# Interface mutations in a minibinder designed against a Bacillota transcriptional antiterminator

The target was a transcriptional antiterminator from Bacillota, possibly a single domain of the full protein. Its site consisted of helices and adjoining loops, with nonpolar side chains interspersed among polar and charged ones.

Target sequence: MRPLSLELRLQLLQESGQISPEVAELTRWILKRVEERYGIAVTEENGAMFTTHLAVALQRLRSGEAIDQMLAEGLAEVKAYPEEWAFVNEVVAGEAGRRLGVTVPEAEIGFLAAHLITLVRPDGP

Starting minibinder, 73 residues: SRFERIKRRVEELEEEERRVRGNDADSFEARAIIWFLRYLLSQMERNGESERDEDEAEWYLDALVEVLERMRR

Computed backbone of the complex, before any changes:
Amino acid sequence: MRPLSLELRLQLLQESGQISPEVAELTRWILKRVEERYGIAVTEENGAMFTTHLAVALQRLRSGEAIDQMLAEGLAEVKAYPEEWAFVNEVVAGEAGRRLGVTVPEAEIGFLAAHLITLVRPDGP
Amino acid sequence: SRFERIKRRVEELEEEERRVRGNDADSFEARAIIWFLRYLLSQMERNGESERDEDEAEWYLDALVEVLERMRR
Repeated sequence: MRPLSLELRLQLLQESGQISPEVAELTRWILKRVEERYGIAVTEENGAMFTTHLAVALQRLRSGEAIDQMLAEGLAEVKAYPEEWAFVNEVVAGEAGRRLGVTVPEAEIGFLAAHLITLVRPDGP
Repeated sequence: SRFERIKRRVEELEEEERRVRGNDADSFEARAIIWFLRYLLSQMERNGESERDEDEAEWYLDALVEVLERMRR
């Protein structure tokens, strides 16, 4: 049985109509920025959750269906990681604004940051 | 219903997470998954059940089971 790759994952999301081509391409761009910023390889094994959440979140933003709530304790916990918080605000939300014309609300930033922290800190916070 | 099964499963796994909670990466990952699952449940309560939200919740539930198994071993 062939292992699922992140590229296959994105192709399946796009082919099923869950994400647009623009969202898929932005997701790929962001994954490269994560690899460069944190010095890691993002693969299906470590990055399936982040990649899927990111792609679906960007699609929600385009559709006007942004997540508007995150538990206050979760948001407070992720804000304790200022580097990952800044990356999501500056890189992810910034490029989403440039390419998709969307504004990323704080709750979406919070969930993205939670999954980014998990991805780039495999030995723990 | 499918929603009610998902809700009960989230509650069960959340209780399990509390029993095995630690200070490591797996514990943070489990909490992050639970925060999103609770958002999805709230979304379906407010705005109605949908197959898309239920599919996404089940995917997150599978991930949570895997993380919790790691925490116990």

All structures and binding outcomes described here were computed, not measured experimentally.

In the starting model, binder helix 2 presented F28, W35, F36 and Y39 to a target surface that included I67, M70, F111, A114 and I117. Binder R31 and R46 formed salt bridges with target E77 and D68, respectively. From helix 3, binder W59 and Y60 met the region around target M49. Each variant was built on the current lead, initially the starting design, and compared with it.

## 1. A32V

Binder A32, in helix 2, made only glancing contact with target A114. Adding A32V was predicted to make binding weaker, and the mutation was not kept. The valine rested against target A114 and H115. These added contacts did not explain the loss, although a β-branched residue may have crowded the interface or suited the helix less well than alanine.

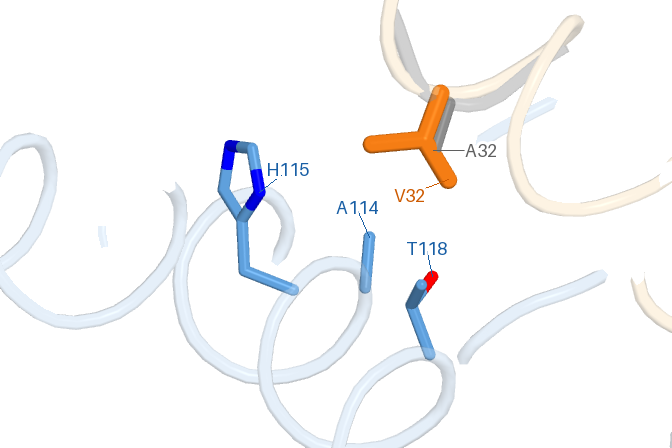
A32V beside target A114, H115 and T118, with the old side chain in gray, the new one in orange and target residues in blue. Only one of the repeated predictions is pictured each time, with dashes for its possible hydrogen bonds; the text counts only contacts that most of the models share.

## 2. F28E

Binder F28, in helix 2, lay against target E77, A114, I117 and P125. The F28E variant was expected to bind far less strongly and was discarded. It could not be placed reliably on the target. The mutation probably removed important nonpolar packing while bringing a negative charge close to target E77.

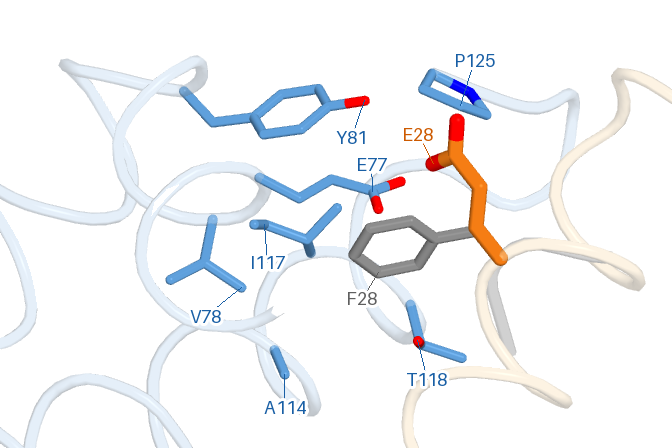
F28E, laid onto the earlier design's pose, with target E77, Y81, A114, I117 and P125.

## 3. A63E

Binder A63, in helix 3, just reached target M49. Once A63E was introduced, the modelled interaction weakened, so the current lead stood. The glutamate contacted target M49, and both it and binder E66 formed salt bridges with target R2, while binder A25 lost contact with target D123. The new ion pairs may not have repaid the cost of placing a carboxylate against nonpolar methionine.

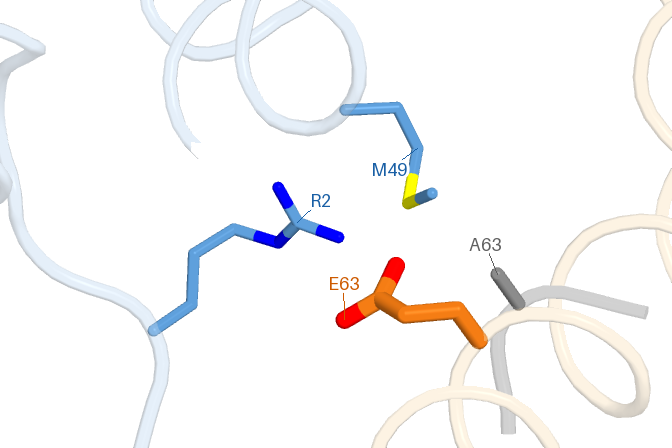
A63E with target R2 and M49.

## 4. N23I

Binder N23, a loop residue, grazed target P125. Adding N23I was predicted to make little difference to binding, and it was not carried forward. The isoleucine likewise only brushed target P125, although binder A63 settled against target M49. This position probably lay too far toward the edge for extra hydrophobicity to matter.

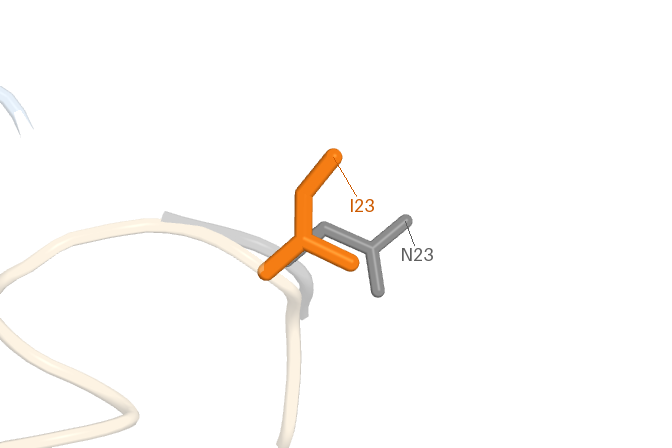
N23I, with no target residue near enough to be drawn.

## 5. Y39T

Binder Y39, in helix 2, contacted target I67, Q69 and F111. The Y39T variant was expected to bind about as strongly as the current lead, which was retained. Of those partners, threonine kept only target F111, and binder A25 parted from target D123. A large ring therefore appeared dispensable at this position.

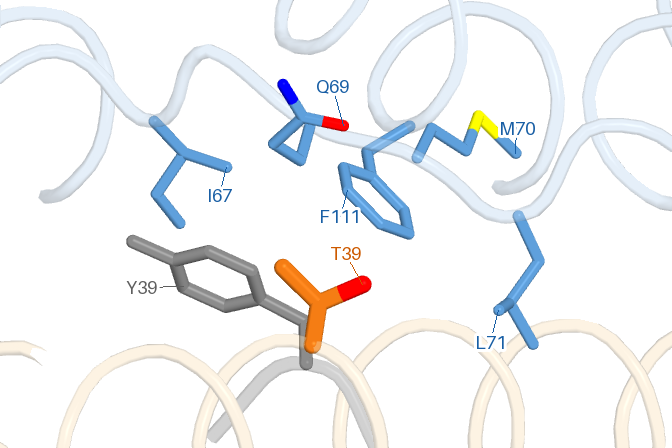
Y39T with target I67, Q69, M70, L71 and F111.

## 6. F36H

Binder F36, in helix 2, sat against target H53, I67 and F111. Once F36H was introduced, the computed interaction weakened sharply, and the variant was dropped. Histidine retained only the contact with target F111. Elsewhere, binder F28 reached target T118 and binder W35 reached target F111, while binder A25 lost target D123. The smaller, more polar imidazole was probably a poor substitute for a phenyl ring in this largely nonpolar patch.

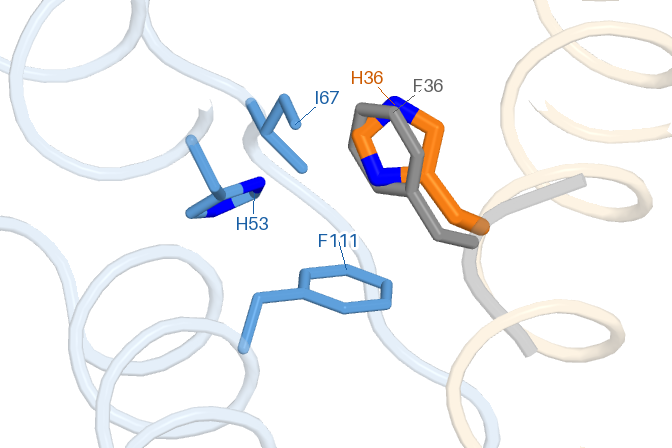
F36H with target H53, I67 and F111.

## 7. W35K and Y39L

In helix 2, binder W35 covered target M70, G74, E77 and A114, and binder Y39 touched target I67, Q69 and F111. Adding W35K and Y39L was predicted to make binding much weaker, and neither was kept. No dependable bound arrangement emerged. Loss of the broad tryptophan ring was a plausible cause, since binder position 39 had tolerated threonine, but neither mutation was tested alone.

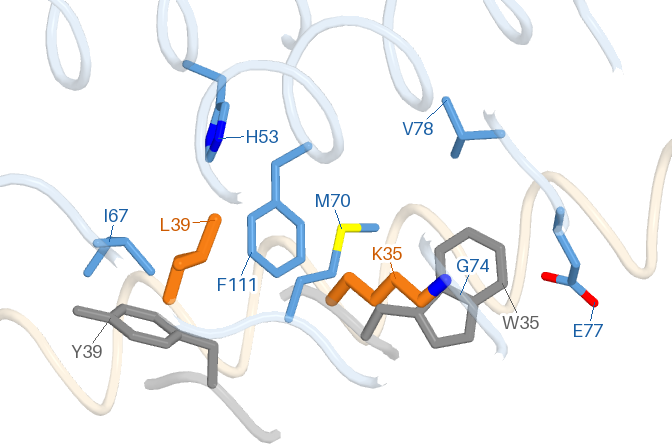
W35K and Y39L with target I67, M70, G74, E77 and F111.

## 8. Y39F

Y39F removed only the hydroxyl from binder Y39, which adjoined target I67, Q69 and F111. This variant was expected to bind less strongly and was set aside. Phenylalanine kept target I67 and F111 but lost Q69. That loss alone could not explain the result, because the tolerated threonine had also lost it. Tyrosine and threonine both carry a hydroxyl, so some polarity may have been useful here.

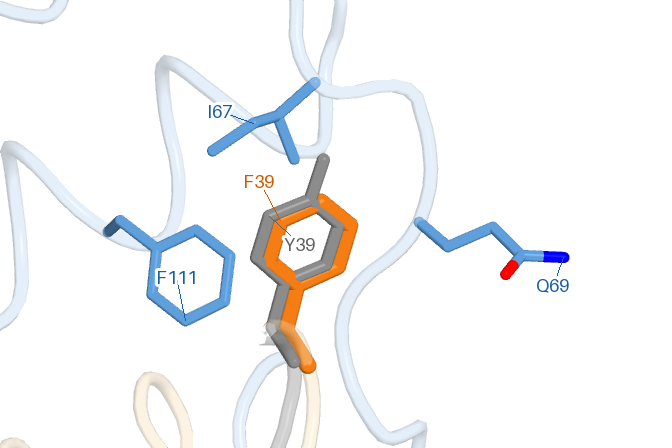
Y39F with target I67, Q69 and F111.

## 9. F36A

F36A reduced the binder side chain lying against target H53, I67 and F111 to a methyl group. Once it was introduced, the predicted interaction weakened greatly, leaving the current lead in place. The binder's position on the target became uncertain. Together with F36H, this suggested that the patch required both bulk and nonpolar character.

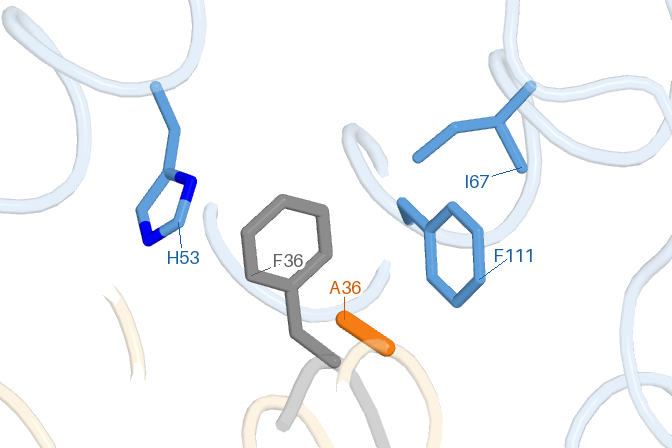
F36A with target H53, I67 and F111.

## 10. F28E and A63G

Binder F28 contacted target E77, A114, I117 and P125, whereas binder A63 scarcely reached target M49. Adding F28E and A63G was predicted to make binding far weaker, and the pair was rejected. The complex could not be modelled with confidence. F28E alone had behaved similarly and was probably sufficient, so any cost of glycine, which tends to destabilize helices, could not be discerned.

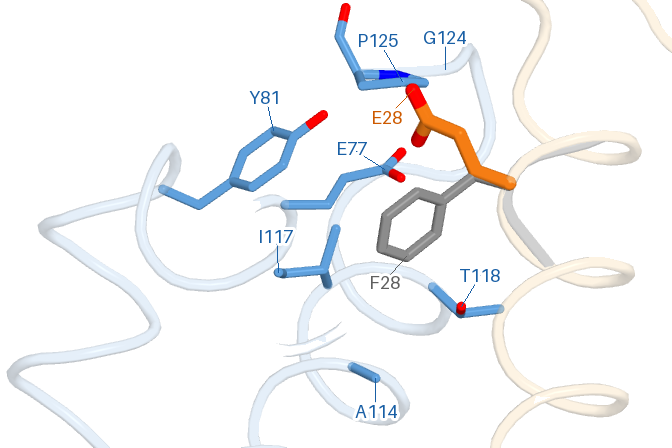
F28E, with the variant laid onto the earlier design's pose, beside target E77, Y81, A114, I117 and P125.

## 11. E29K

Binder E29, in helix 2, rested against target T118. The E29K variant was expected to bind more strongly and became the current lead. Lysine kept the same contact and formed no salt bridge. Binder W59 gained target R9 and binder A63 closed onto target M49, while binder I33, F36 and Y39 lost target M49, I67 and Q69, respectively. The charge reversal may have improved the overall electrostatic match or the seating of the helices, but the contacts offered no clear explanation.

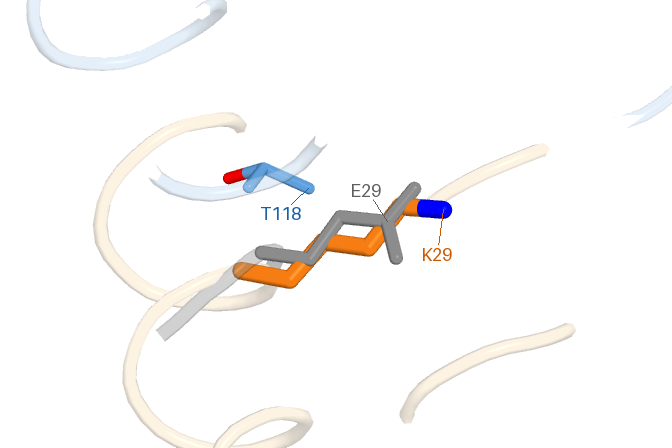
E29K with target T118.

## 12. F28R and R38H

In the current lead, now carrying E29K, binder F28 contacted target Y81, A114 and I117, and binder R38, also in helix 2, touched target L71. Once F28R and R38H were introduced, the modelled interaction weakened markedly, and both were discarded.

Histidine preserved the contact with target L71, whereas the new arginine exchanged the ring's packing for a hydrogen bond to the backbone of target R121. Binder W59 lost target R9 and A48, and binder Y60 lost its hydrogen bond to target H115. F28R seemed the likelier cause, although it was not isolated.

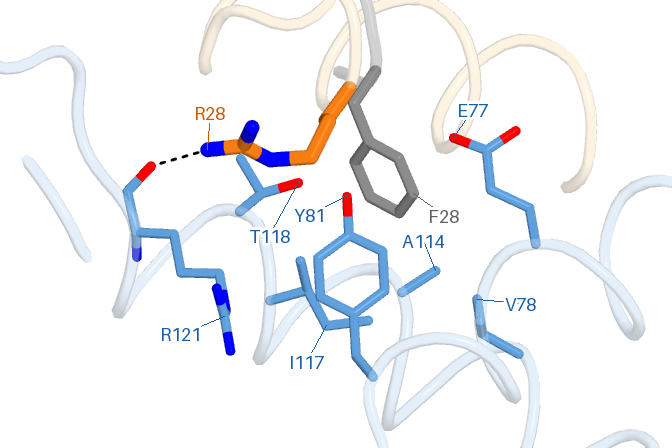
F28R with target E77, Y81, A114, I117 and R121.

## 13. F28Y

F28Y placed a hydroxyl on the binder ring facing target Y81, A114 and I117. Adding it was predicted to make binding much weaker, so phenylalanine stayed. Tyrosine touched target E77, A114, I117, T118 and P125 but not Y81. Among other shifts, binder Y39 lost target F111 and binder W59 lost target R9. The hydroxyl made no hydrogen bond to the target and may have been costly to bury or accommodate, despite the wider contact.

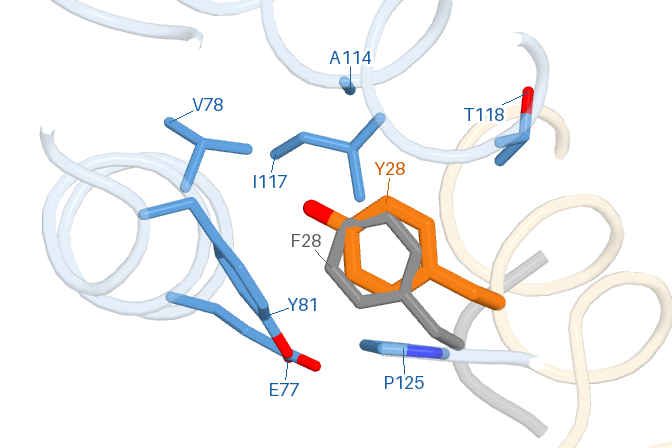
F28Y with target E77, Y81, A114, I117, T118 and P125.

## 14. Y39L and W59D

Binder Y39 lay against target I67 and F111, and binder W59, in helix 3, spanned target R9, A48, M49 and T52. The variant carrying Y39L and W59D was expected to bind far less strongly and was not retained. Leucine kept the tyrosine's partners, but aspartate made no persistent target contact. Binder F36 also shifted from target H53 toward A114 and H115, and binder R38 lost target L71. Removal of the tryptophan probably dominated, although a contribution from Y39L could not be excluded.

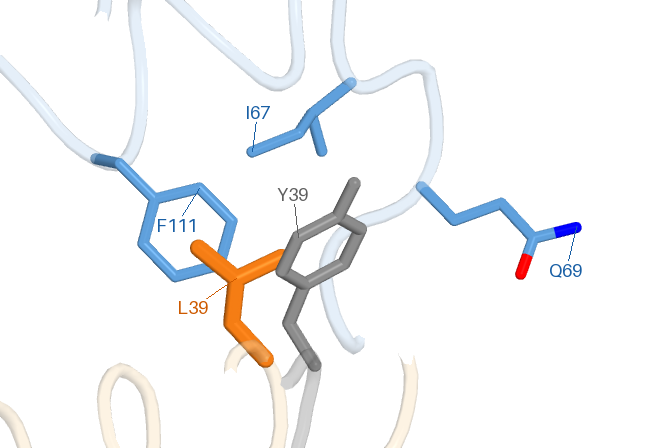
Y39L with target I67, Q69 and F111.

## 15. A25L and F28I

In helix 2, binder A25 touched target D123, and binder F28 touched target Y81, A114 and I117. Once A25L and F28I were introduced, the computed interaction weakened, and the current lead was unchanged.

The binder adopted a different pose. Its L25 contacted target R121 and made a backbone hydrogen bond with target Y81, while its I28 met target E77, Y81, A114 and I117. Isoleucine may have partly replaced the nonpolar ring, but the paired mutations and altered pose prevented a firm attribution.

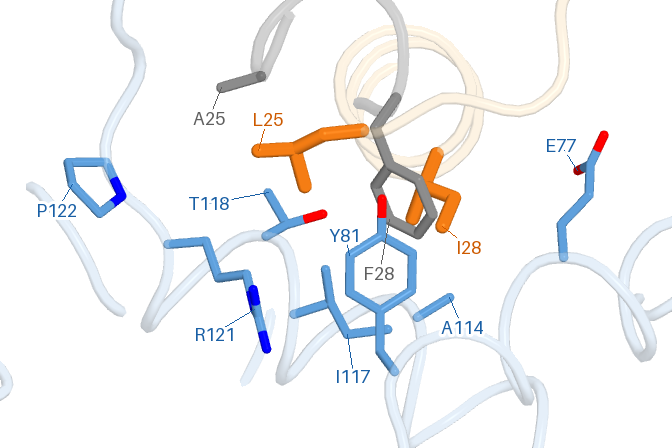
F28I and A25L with target E77, Y81, A114, I117 and R121.

## 16. R21T and R52K

Binder R21, in a loop, and binder R52, in helix 3, made marginal contact with target E73 and Q18, respectively. Adding R21T and R52K was predicted to leave binding essentially unchanged, and neither was adopted. Neither new residue engaged the target consistently, although binder F28 gained target E77 and binder W35 gained target V78. Both arginines were probably peripheral to the interface.

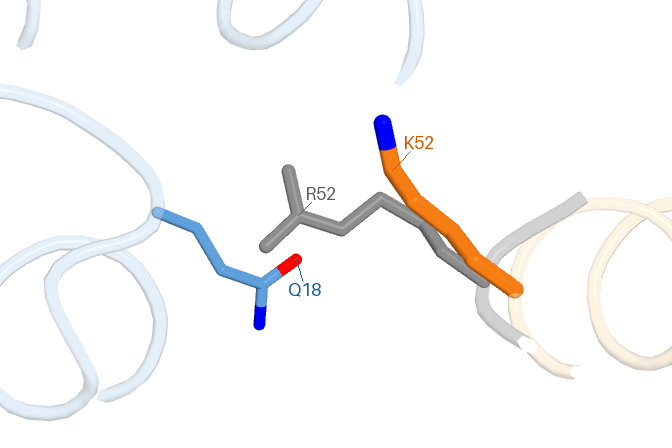
R52K with target Q18.

## 17. Y60W

Binder Y60, in helix 3, rested against target M49 and H115 and formed a hydrogen bond with the latter. The Y60W variant was expected to bind much less strongly and was dropped. Tryptophan kept both neighbours but not the hydrogen bond. Binder K29 gained target M49, while binder Y39 lost target F111 and binder W59 lost target R9 and A48. The bulkier indole probably disturbed nearby packing as well as removing a well-placed hydroxyl.

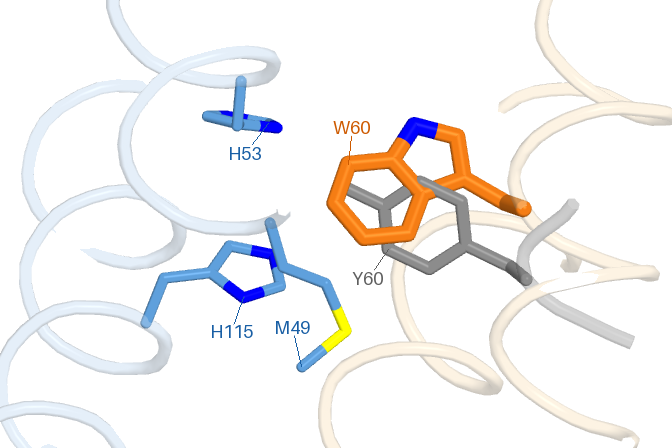
Y60W with target M49, H53 and H115.

## 18. E56M and A63I

In helix 3, binder E56 had no stable contact with the target, and binder A63 touched target M49. Once E56M and A63I were introduced, the predicted interaction strengthened, and this variant became the current lead. The new methionine reached target T52, the isoleucine lay against target M49, and binder I33 regained its contact with target M49. The pair probably extended the nonpolar surface on either side of binder W59, although their separate contributions were unknown.

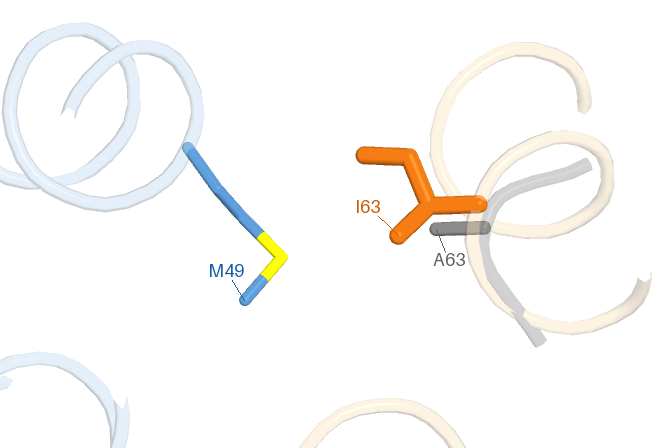
A63I with target M49.

## Final design

The best design overall carried E29K, E56M and A63I. It was predicted to bind far more strongly than the starting design, and its interface was modelled with confidence.

Final sequence: SRFERIKRRVEELEEEERRVRGNDADSFKARAIIWFLRYLLSQMERNGESERDEDMAEWYLDILVEVLERMRR

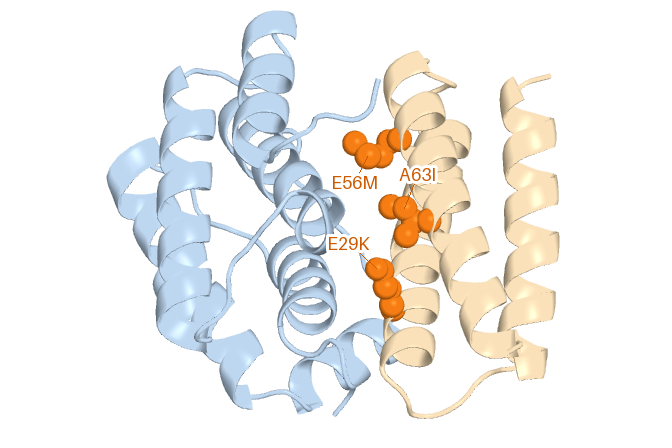
The whole final complex, with the target in pale blue, the binder in pale orange and side chains that differ from the start as orange spheres.

## What the predictions favored

On binder helix 2, the predictions favored phenylalanine at position 28, against target Y81, A114 and I117, and at position 36, against target H53 and F111. Every variant altering either fared worse, even with tyrosine at 28 or histidine at 36. Binder W35, over target M70 and G74, also appeared important, although it was changed only in a pair. Lysine was preferred to glutamate at binder position 29, and alanine to valine at 32, while 39 accepted tyrosine or threonine better than phenylalanine. The salt bridges from binder R31 and R46 to target E77 and D68 remained in the final model but were never tested directly.

On binder helix 3, the predictions favored nonpolar coverage of target M49 and T52, supplied by binder W59 and, jointly, M56 and I63. The evidence for each came from paired mutations. Binder position 60 was better served by tyrosine, hydrogen-bonded to target H115, than by tryptophan.

The models argued against replacing the central aromatic residues with charged ones, adding bulk at binder positions 28, 32 or 60, and placing glutamate beside target M49. Peripheral mutations made little difference, and additional contacts, even salt bridges, did not by themselves mean tighter predicted binding.